Interviewer: The target is a bacterial DUF2442 domain-containing protein: MTSLAHSETADARVKSVSIDHERLVVELRDGRAIAAPIVWYPRLSKATPEQRANWEISGAGYGIHWPDVDEDLSTEGLLRGAPAPGWNR

The starting minibinder is: RRYRLEVDIIREGPDTERSRRIIRFMRDNAPILRELFEEIIRRSSGEGDFEAVERALEELAEEFRKGDAPYRERAGVSFEVEIEVEN

Predicted structure:
């Protein structure tokens, strides 16, 4: 089926990830997008653009892993607004 | 048929900063995993094609097991999902 089908009300699996100099943006399969300040994630903040671009989906779609900087984020954590452990606000 | 679902995070490797990060990450995901399993069970609870339910549960568990492999290799951490059929 190529049109919008009935789905569960939410689908928090990752569709895409993008990072610019200020923000991490994660698009979910259900159409939501989450933006968070990149400084919340020091391993990503210190990374080169190439390292930031080298991400992969994990946790059956509910996680994102960056091998070059050994970082893992969950879509549930992003939705809850959780920065990386050890980040000071 | 009734199903009992248990989802646990198992650390067989050393307690390191890496393993603690991954456990926190997996704790974020555990409720989603539990809800996905329970939704499969709920969908069939009226009367069931129990074989279809059990196949779907096994497929989801295998999907997460594959998704966990890097965490097990990197930090000795994994989900353990047990599904028991109760009479």
């Amino acid at each position: 089926m190529t049109s919008l089908a009935h789905s569960e009300t939410a689908d928090a699996r990752v569709k895409s990830v993008s990072i610019d100099h200020e923000r991490l943006v994660v698009e979910l399969r259900d159409g939501r997008a989450i933006a968070a300040p990149i400084v919340w994630y020091p391993r990503l903040s210190k990374a080169t653009p190439e390292q930031r671009a080298n991400w992969e989906i994990s946790g059956a779609g509910y996680g994102i892993h960056w091998p070059d900087v050994d970082e893992d984020l969950s879509t549930e954590g992003l939705l809850r607004g959780a920065p990386a452990p050890g980040w000071n606000r | 048929r009734r199903y009992r679902l248990e989802v646990d995070i198992i650390r067989e490797g050393p307690d390191t900063e890496r393993s603690r990060r991954i456990i926190r990450f997996m704790r974020d995901n555990a409720p989603i995993l539990r809800e996905l399993f329970e939704e499969i069970i709920r969908r069939s609870s009226g009367e069931g094609d129990f074989e279809a339910v059990e196949r779907a549960l096994e497929e989801l568990a295998e999907e997460f097991r594959k998704g966990d492999a890097p965490y097990r290799e990197r930090a000795g951490v994994s989900f353990e999902v047990e599904i028991e059929v109760e009479n």

Designer: All structures and binding changes here come from a model's predictions of each variant's interface, not from measurements.

Interviewer: Does swapping the binder's arginine 24 to valine, isoleucine 32 to phenylalanine and tyrosine 71 to arginine leave predicted binding intact?

Designer: No, predicted binding is severely impaired. In the starting design, Arg24 rests against the target's Pro85, Ile32 against its Tyr62, and Tyr71 hydrogen-bonds to its Ser58. The mutant cannot be placed reliably, and no single swap can be blamed.

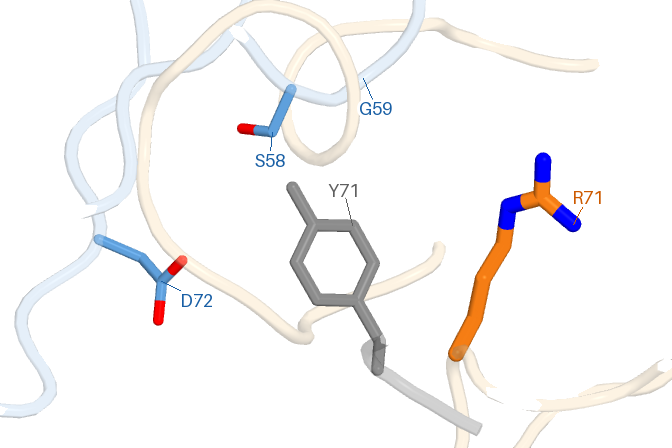
Tyrosine 71 to arginine, overlaid on the earlier pose near Ser58, Gly59 and Asp72, with the old side chain gray, the new one orange and target residues blue. Here and below, any dashes link polar atoms that lie close in one sampled model; the text follows the consensus of the predictions, so the two can differ.

Interviewer: Does the arginine 74 to lysine mutant retain, exceed or fall short of the running best's predicted binding?

Designer: It falls short in the model. Arg74, on the binder's second helix, lies against the target's His65 and forms a salt bridge with its Asp72. Lysine keeps the charge, yet the pose becomes uncertain, so arginine's broad, flat tip may matter.

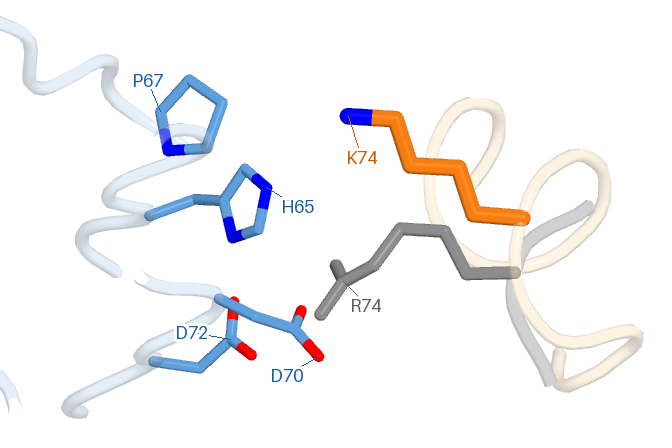
Arginine 74 to lysine, with the target's His65, Pro67, Asp70 and Asp72.

Interviewer: Is the glutamate 35 to arginine mutant predicted to bind more tightly than the running best?

Designer: Yes, it is predicted to bind more tightly and becomes the running best. Neither side chain at this first-helix position holds a lasting target contact, so any benefit seems indirect. Elsewhere, the binder's Ile22 settles against the target's Asp72, Asp28 against its Ser74, and Asn29 hydrogen-bonds to its Gly59 backbone.

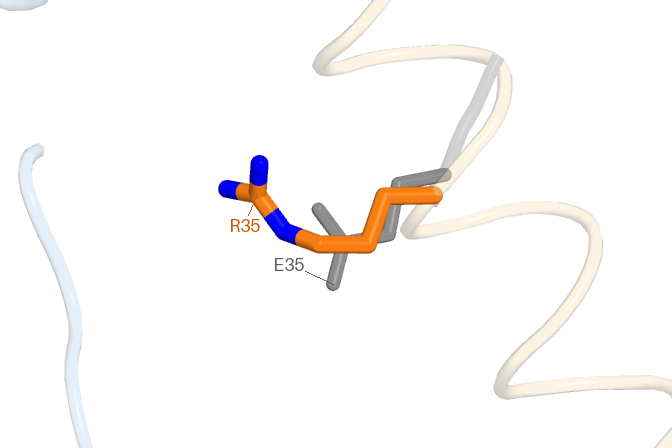
Glutamate 35 to arginine, with no target residue close enough to draw.

Interviewer: After serine 44 to asparagine, how well should this binder bind?

Designer: Less well, the model predicts. Ser44 grazes the target's Leu4, while asparagine stays clear. The binder's Ile32 gains contact with the target's Glu76, but Asp28 loses its packing with Ser74 and Asn29 its bond to Gly59, suggesting a shift in how the first helix sits.

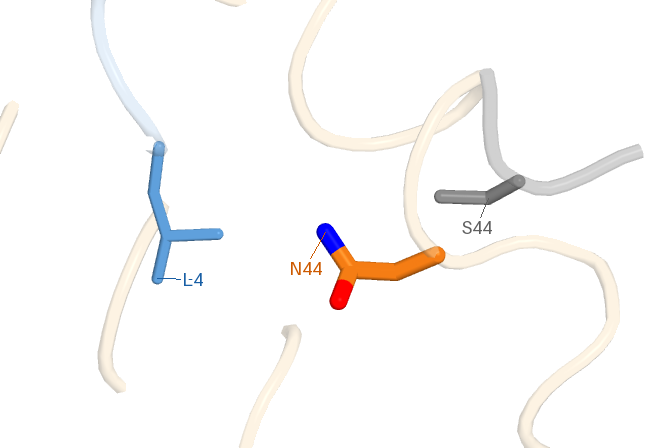
Serine 44 to asparagine, near the target's Leu4.

Interviewer: Tell me whether isoleucine 22 to histidine improves the predicted affinity.

Designer: No, predicted affinity drops sharply. Ile22 nestles against the target's Asp72, and with histidine there is no dependable docking. A flat, polar ring may fit poorly where a branched hydrocarbon sits.

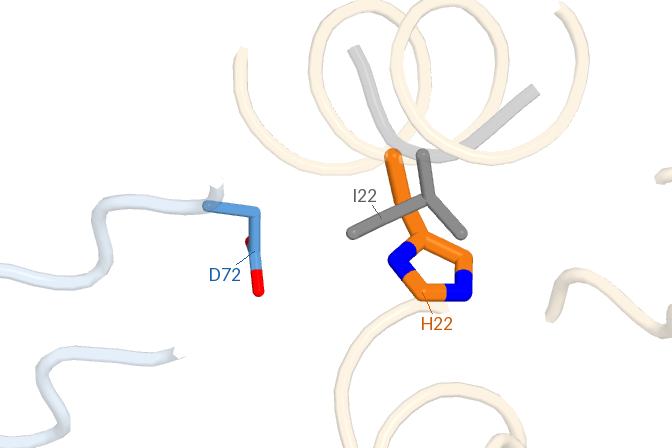
Isoleucine 22 to histidine, beside the target's Asp72.

Interviewer: Does tyrosine 71 to tryptophan leave modelled binding intact?

Designer: No, modelled binding suffers badly. In the running best, Tyr71 hydrogen-bonds to the target's Ser58 and Asp72 and leans on the latter. The mutant's placement is uncertain. Tryptophan is larger and lacks the hydroxyl, so being aromatic is apparently not enough.

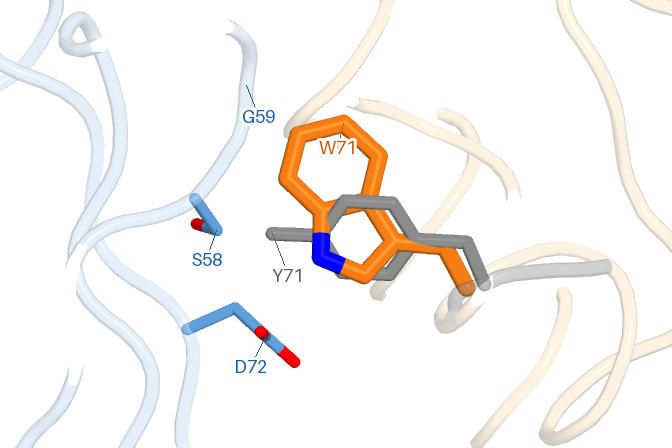
Tyrosine 71 to tryptophan, with the target's Ser58, Gly59 and Asp72.

Interviewer: Does isoleucine 40 to glutamate match, exceed or fall short of the running best's computed binding?

Designer: Its computed binding falls short. Ile40 covers the target's Leu4 and Ala5, which glutamate leaves, plausibly because a charge suits that nonpolar patch poorly. The binder's Ile32 gains the target's Glu76, but Ile22 and Tyr71 lose contacts with its Asp72, and Asn29 with its Gly59.

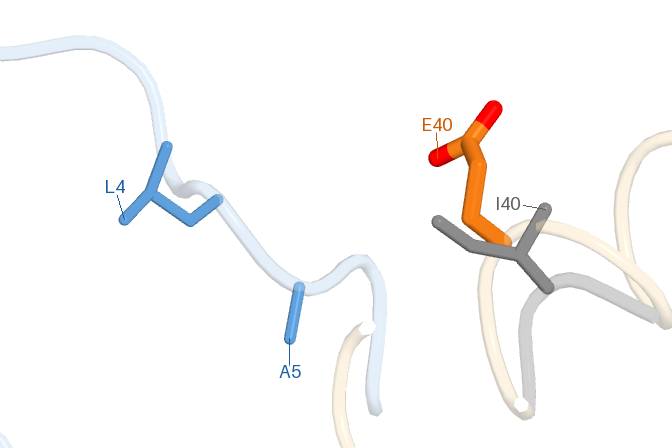
Isoleucine 40 to glutamate, near the target's Leu4 and Ala5.

Interviewer: Is the glutamate 59 to glutamine mutant expected to bind more tightly?

Designer: No, it is expected to bind less tightly. Glu59, on the second helix, touches the target's Thr2, and glutamine does not. The binder's Ile40 also leaves the target's Ala5, and Asn29 its Gly59. These contacts don't explain why removing the charge matters.

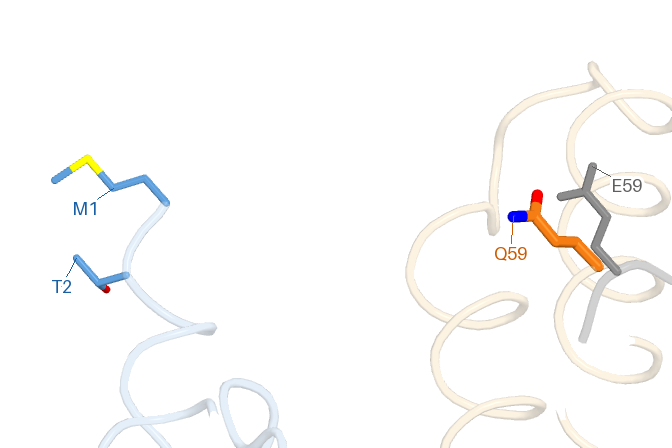
Glutamate 59 to glutamine, near the target's Met1 and Thr2.

Interviewer: After leucine 60 to phenylalanine, how well is binding predicted to hold up?

Designer: Far less well than before, in the prediction. Leu60 only brushes the target's Thr2 and Ala5, yet the mutant has no trustworthy pose. The larger ring might disturb packing between the binder's own helices.

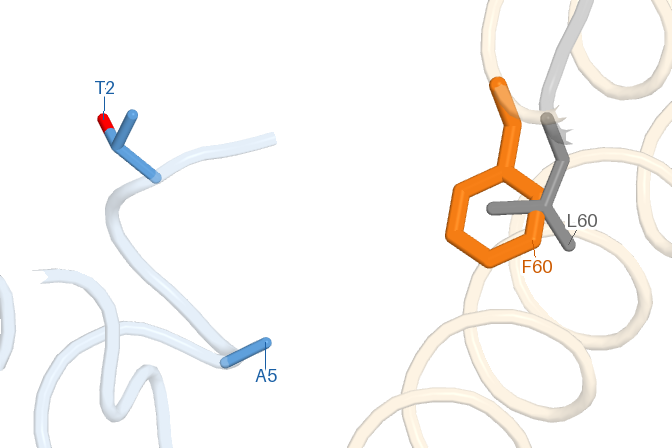
Leucine 60 to phenylalanine, near the target's Thr2 and Ala5.

Interviewer: Does aspartate 28 to proline improve the computed affinity?

Designer: No, computed affinity plunges. Asp28 hydrogen-bonds to the target's Ser74, sits against its Glu76 and forms a salt bridge with its Arg80. The model cannot settle on a placement for the mutant. Proline offers neither charge nor hydrogen bond, and probably bends the first helix too.

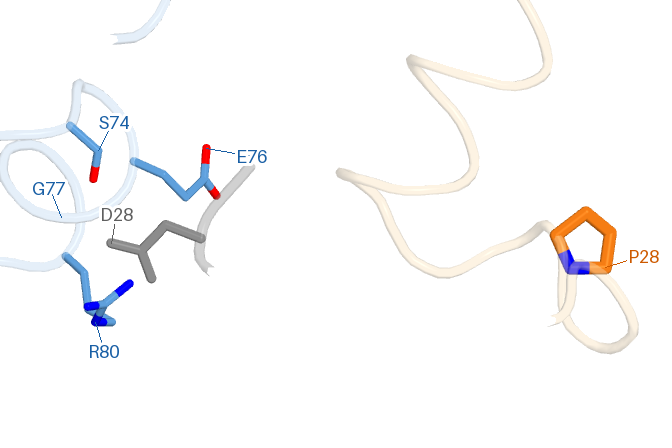
Aspartate 28 to proline, overlaid on the earlier pose with the target's Ser74, Glu76, Gly77 and Arg80.

Interviewer: Does arginine 18 to leucine leave predicted binding intact?

Designer: No, predicted binding is heavily impaired. Arg18 forms a salt bridge with the target's Asp70, and with leucine the docking becomes unreliable. The likely problem is leaving that carboxylate facing a side chain with no polar group.

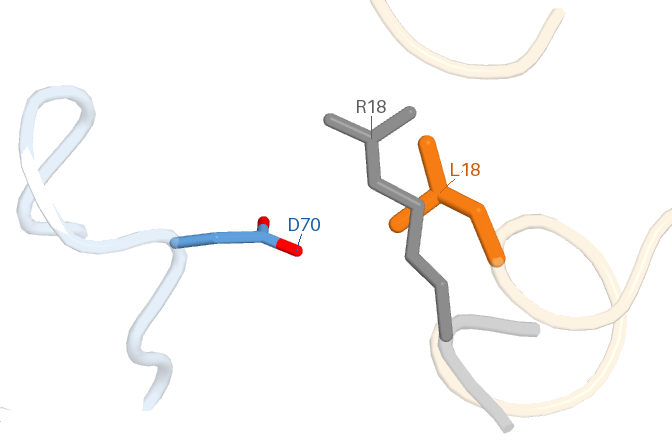
Arginine 18 to leucine, beside the target's Asp70.

Interviewer: Does leucine 36 to asparagine retain, exceed or fall short of the running best's modelled binding?

Designer: Modelled binding falls short. Leu36 fits against the target's Ala5, His6 and Tyr62. Asparagine trades that for a hydrogen bond to Tyr62, apparently a poor substitute for nonpolar coverage. The binder's Ile22, Asp28 and Asn29 also lose contacts with the target's Asp72, Glu76 and Gly59, respectively.

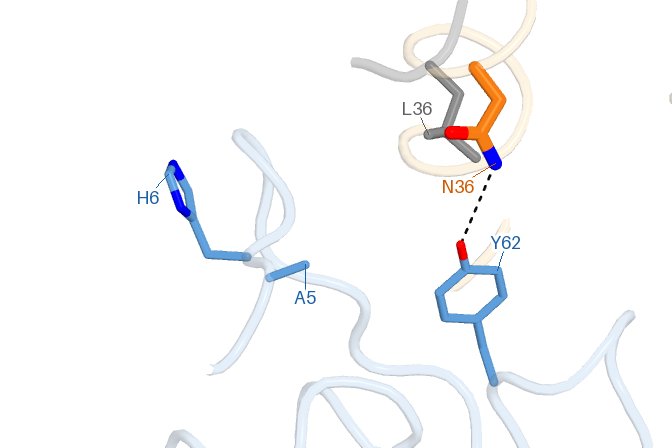
Leucine 36 to asparagine, with the target's Ala5, His6 and Tyr62.

Interviewer: Is the isoleucine 40 to arginine mutant predicted to bind more tightly?

Designer: No, less tightly, by prediction. Like glutamate, arginine gives up the target's Leu4 and Ala5, and the binder's Asn29 again loses its backbone bond. Since either charge fares worse, the position seems to prefer a hydrophobic residue.

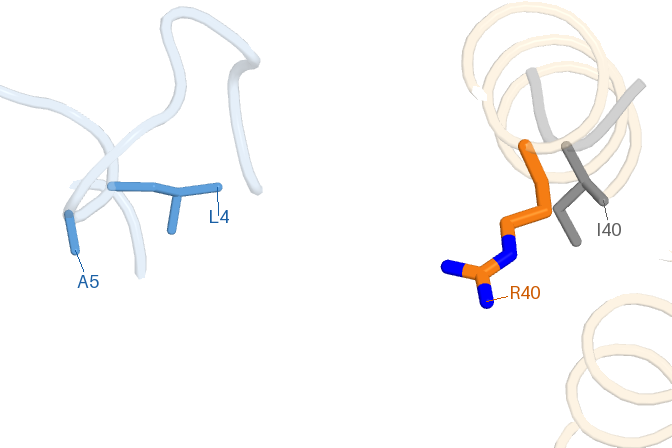
Isoleucine 40 to arginine, near the target's Leu4 and Ala5.

Interviewer: After aspartate 68 to leucine, how well should this binder bind?

Designer: Much better, the model predicts, and this becomes the running best. Asp68, on the second helix, has no lasting target contact, whereas leucine lies against the target's Gly59. Glycine leaves the loop's backbone exposed, and a nonpolar side chain can probably cover it at less cost than a carboxylate. The binder's Asn29 loses its bond to Gly59 here too, so that bond looks dispensable.

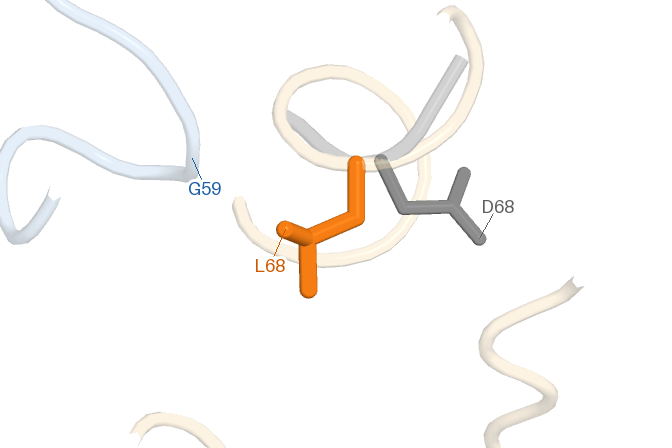
Aspartate 68 to leucine, beside the target's Gly59.

Interviewer: Tell me whether glutamate 17 to glutamine, phenylalanine 25 to tyrosine and glutamate 59 to serine together improve the predicted affinity.

Designer: No, predicted affinity drops. Tyr25 keeps phenylalanine's seat on the target's Gly63, Asp72, Leu73 and Ser74 and adds a hydrogen bond to its Ser58. The binder's Arg21 gains salt bridges to the target's Glu71 and Asp72. But Gln17 loses the salt bridge to the target's Arg43, Ser59 leaves its Met1, and the binder's Leu36 and Ile40 slip off its Ala5. The swaps' separate effects are unknown.

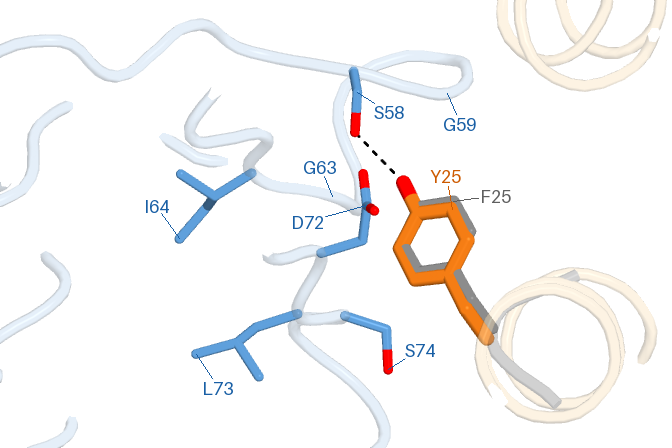
Phenylalanine 25 to tyrosine, with the target's Ser58, Gly63, Asp72, Leu73 and Ser74.

Interviewer: Does isoleucine 23 to valine leave computed binding intact?

Designer: Yes, computed binding is essentially untouched. Neither residue engages the target from this first-helix position, so trimming one carbon probably matters little. The running best keeps isoleucine.

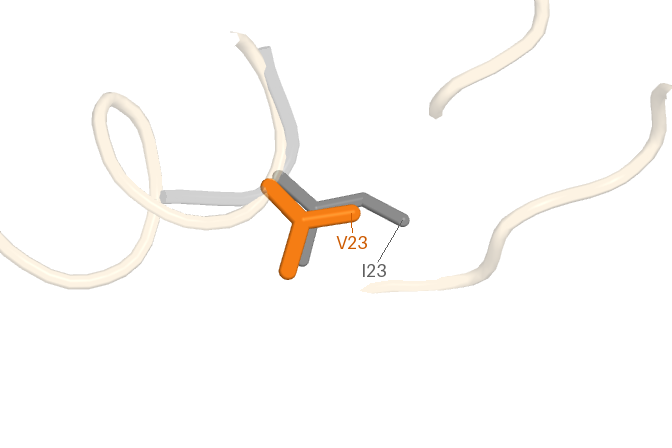
Isoleucine 23 to valine, with no target residue near enough to show.

Interviewer: With phenylalanine 25 to arginine, glutamate 63 to leucine and tyrosine 71 to glutamate, does the mutant retain, exceed or fall short of the running best's predicted binding?

Designer: It falls far short in the prediction. The swaps remove Phe25's ring from the patch around the target's Leu73, Tyr71's hydroxyl from its Ser58 and Asp72, and Glu63 from beside its Thr2 and Ala60. No reliable pose emerges. Replacing both rings with charges is a plausible cause, but no swap is isolated.

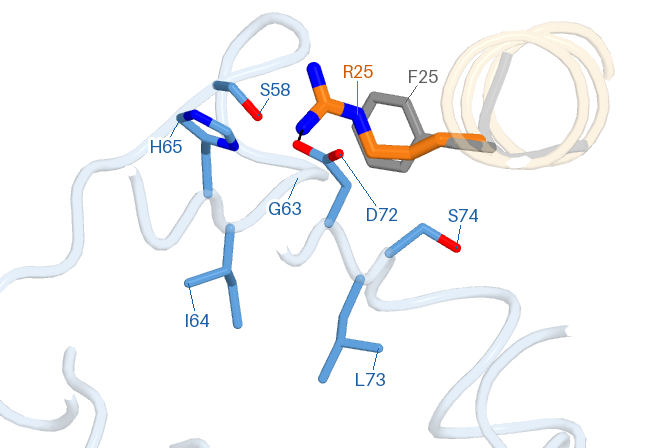
Phenylalanine 25 to arginine, with the target's Gly63, His65, Asp72, Leu73 and Ser74.

Interviewer: With the binder's asparagine 29 to glutamine, proline 31 to valine and arginine 43 to glutamate, is it expected to bind more tightly?

Designer: Yes, it is expected to bind more tightly, making it the running best. Asn29 only skims the target's Gly59 and Tyr62, while the longer Gln29 lies along Tyr62 and hydrogen-bonds to its backbone. Val31, unlike proline, reaches the target's Glu76, as Ile32 now does, and may steady the helix. Glu43 abandons arginine's contacts with the target's Leu4, Ser7 and Glu8, and the binder's Leu36 and Ile40 lose some nearby packing. The gains apparently outweigh this, though the credit cannot be divided.

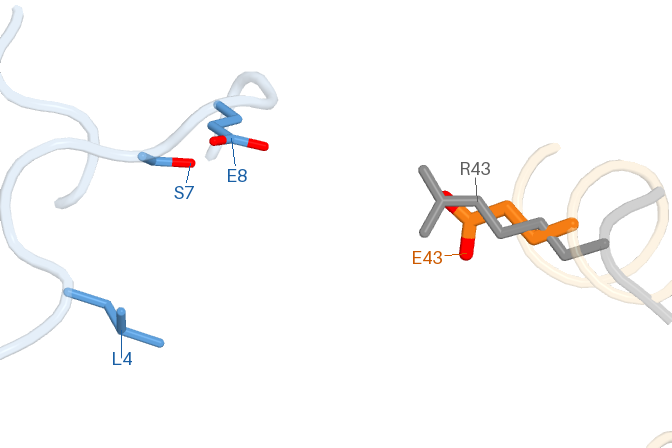
The binder's arginine 43 to glutamate, near the target's Leu4, Ser7 and Glu8.

Interviewer: After arginine 18 to glutamine, how well should this binder bind?

Designer: About as well as before, by prediction, so Arg18 stays. Glutamine replaces the salt bridge to the target's Asp70 with a hydrogen bond and close packing, while the binder's Ile40 and Glu63 pick up the target's Leu4 and Met1. Given leucine's result, polarity seems more important here than charge.

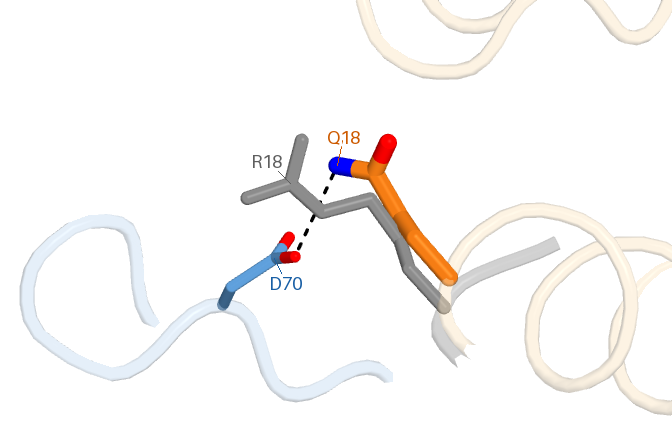
Arginine 18 to glutamine, beside the target's Asp70.

Interviewer: Which design is best overall?

Designer: The one carrying Gln29, Val31, Arg35, Glu43 and Leu68. It is predicted to bind far better than the start, with a confidently modelled interface in which Arg35 now forms a salt bridge with the target's Glu76.

Its sequence is: RRYRLEVDIIREGPDTERSRRIIRFMRDQAVILRRLFEEIIRESSGEGDFEAVERALEELAEEFRKGLAPYRERAGVSFEVEIEVEN

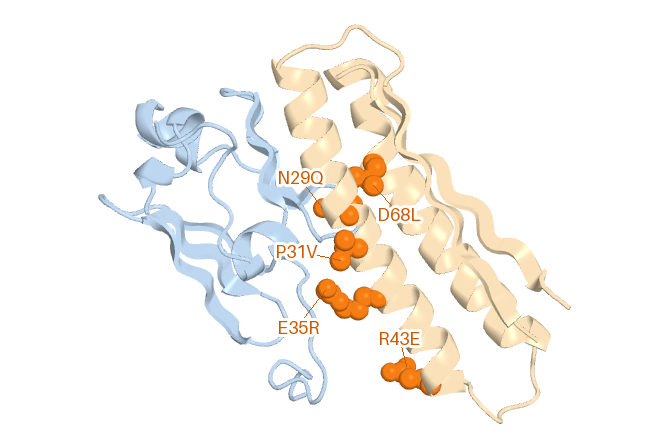
The whole final complex, with the target pale blue, the binder pale orange and side chains that differ from the start as orange spheres.

Interviewer: What does this target want from a binder?

Designer: The predictions favor two helices covering the target's strands around Ser58 and Asp72 and the loop holding Gly59 and Tyr62. On the binder, that means Phe25's ring against the Leu73 patch, Tyr71's hydroxyl between Ser58 and Asp72, and nonpolar residues at 22, 32, 36, 40, 64 and 68. Leucine at 68 gives the clearest single gain.

Around these, they favor a hydrogen-bond donor at 18 for the target's Asp70, aspartate at 28 for its Ser74 and Arg80, and arginine at 35 and 74. Gln29, Val31 and Glu43 are supported only as a set.

They disfavor proline at 28, bulky rings replacing Ile22, Leu60 or Tyr71, charge at 40, leucine at 18, and asparagine at 36 or 44. Even mild swaps, such as lysine at 74 or glutamine at 59, lower predicted binding.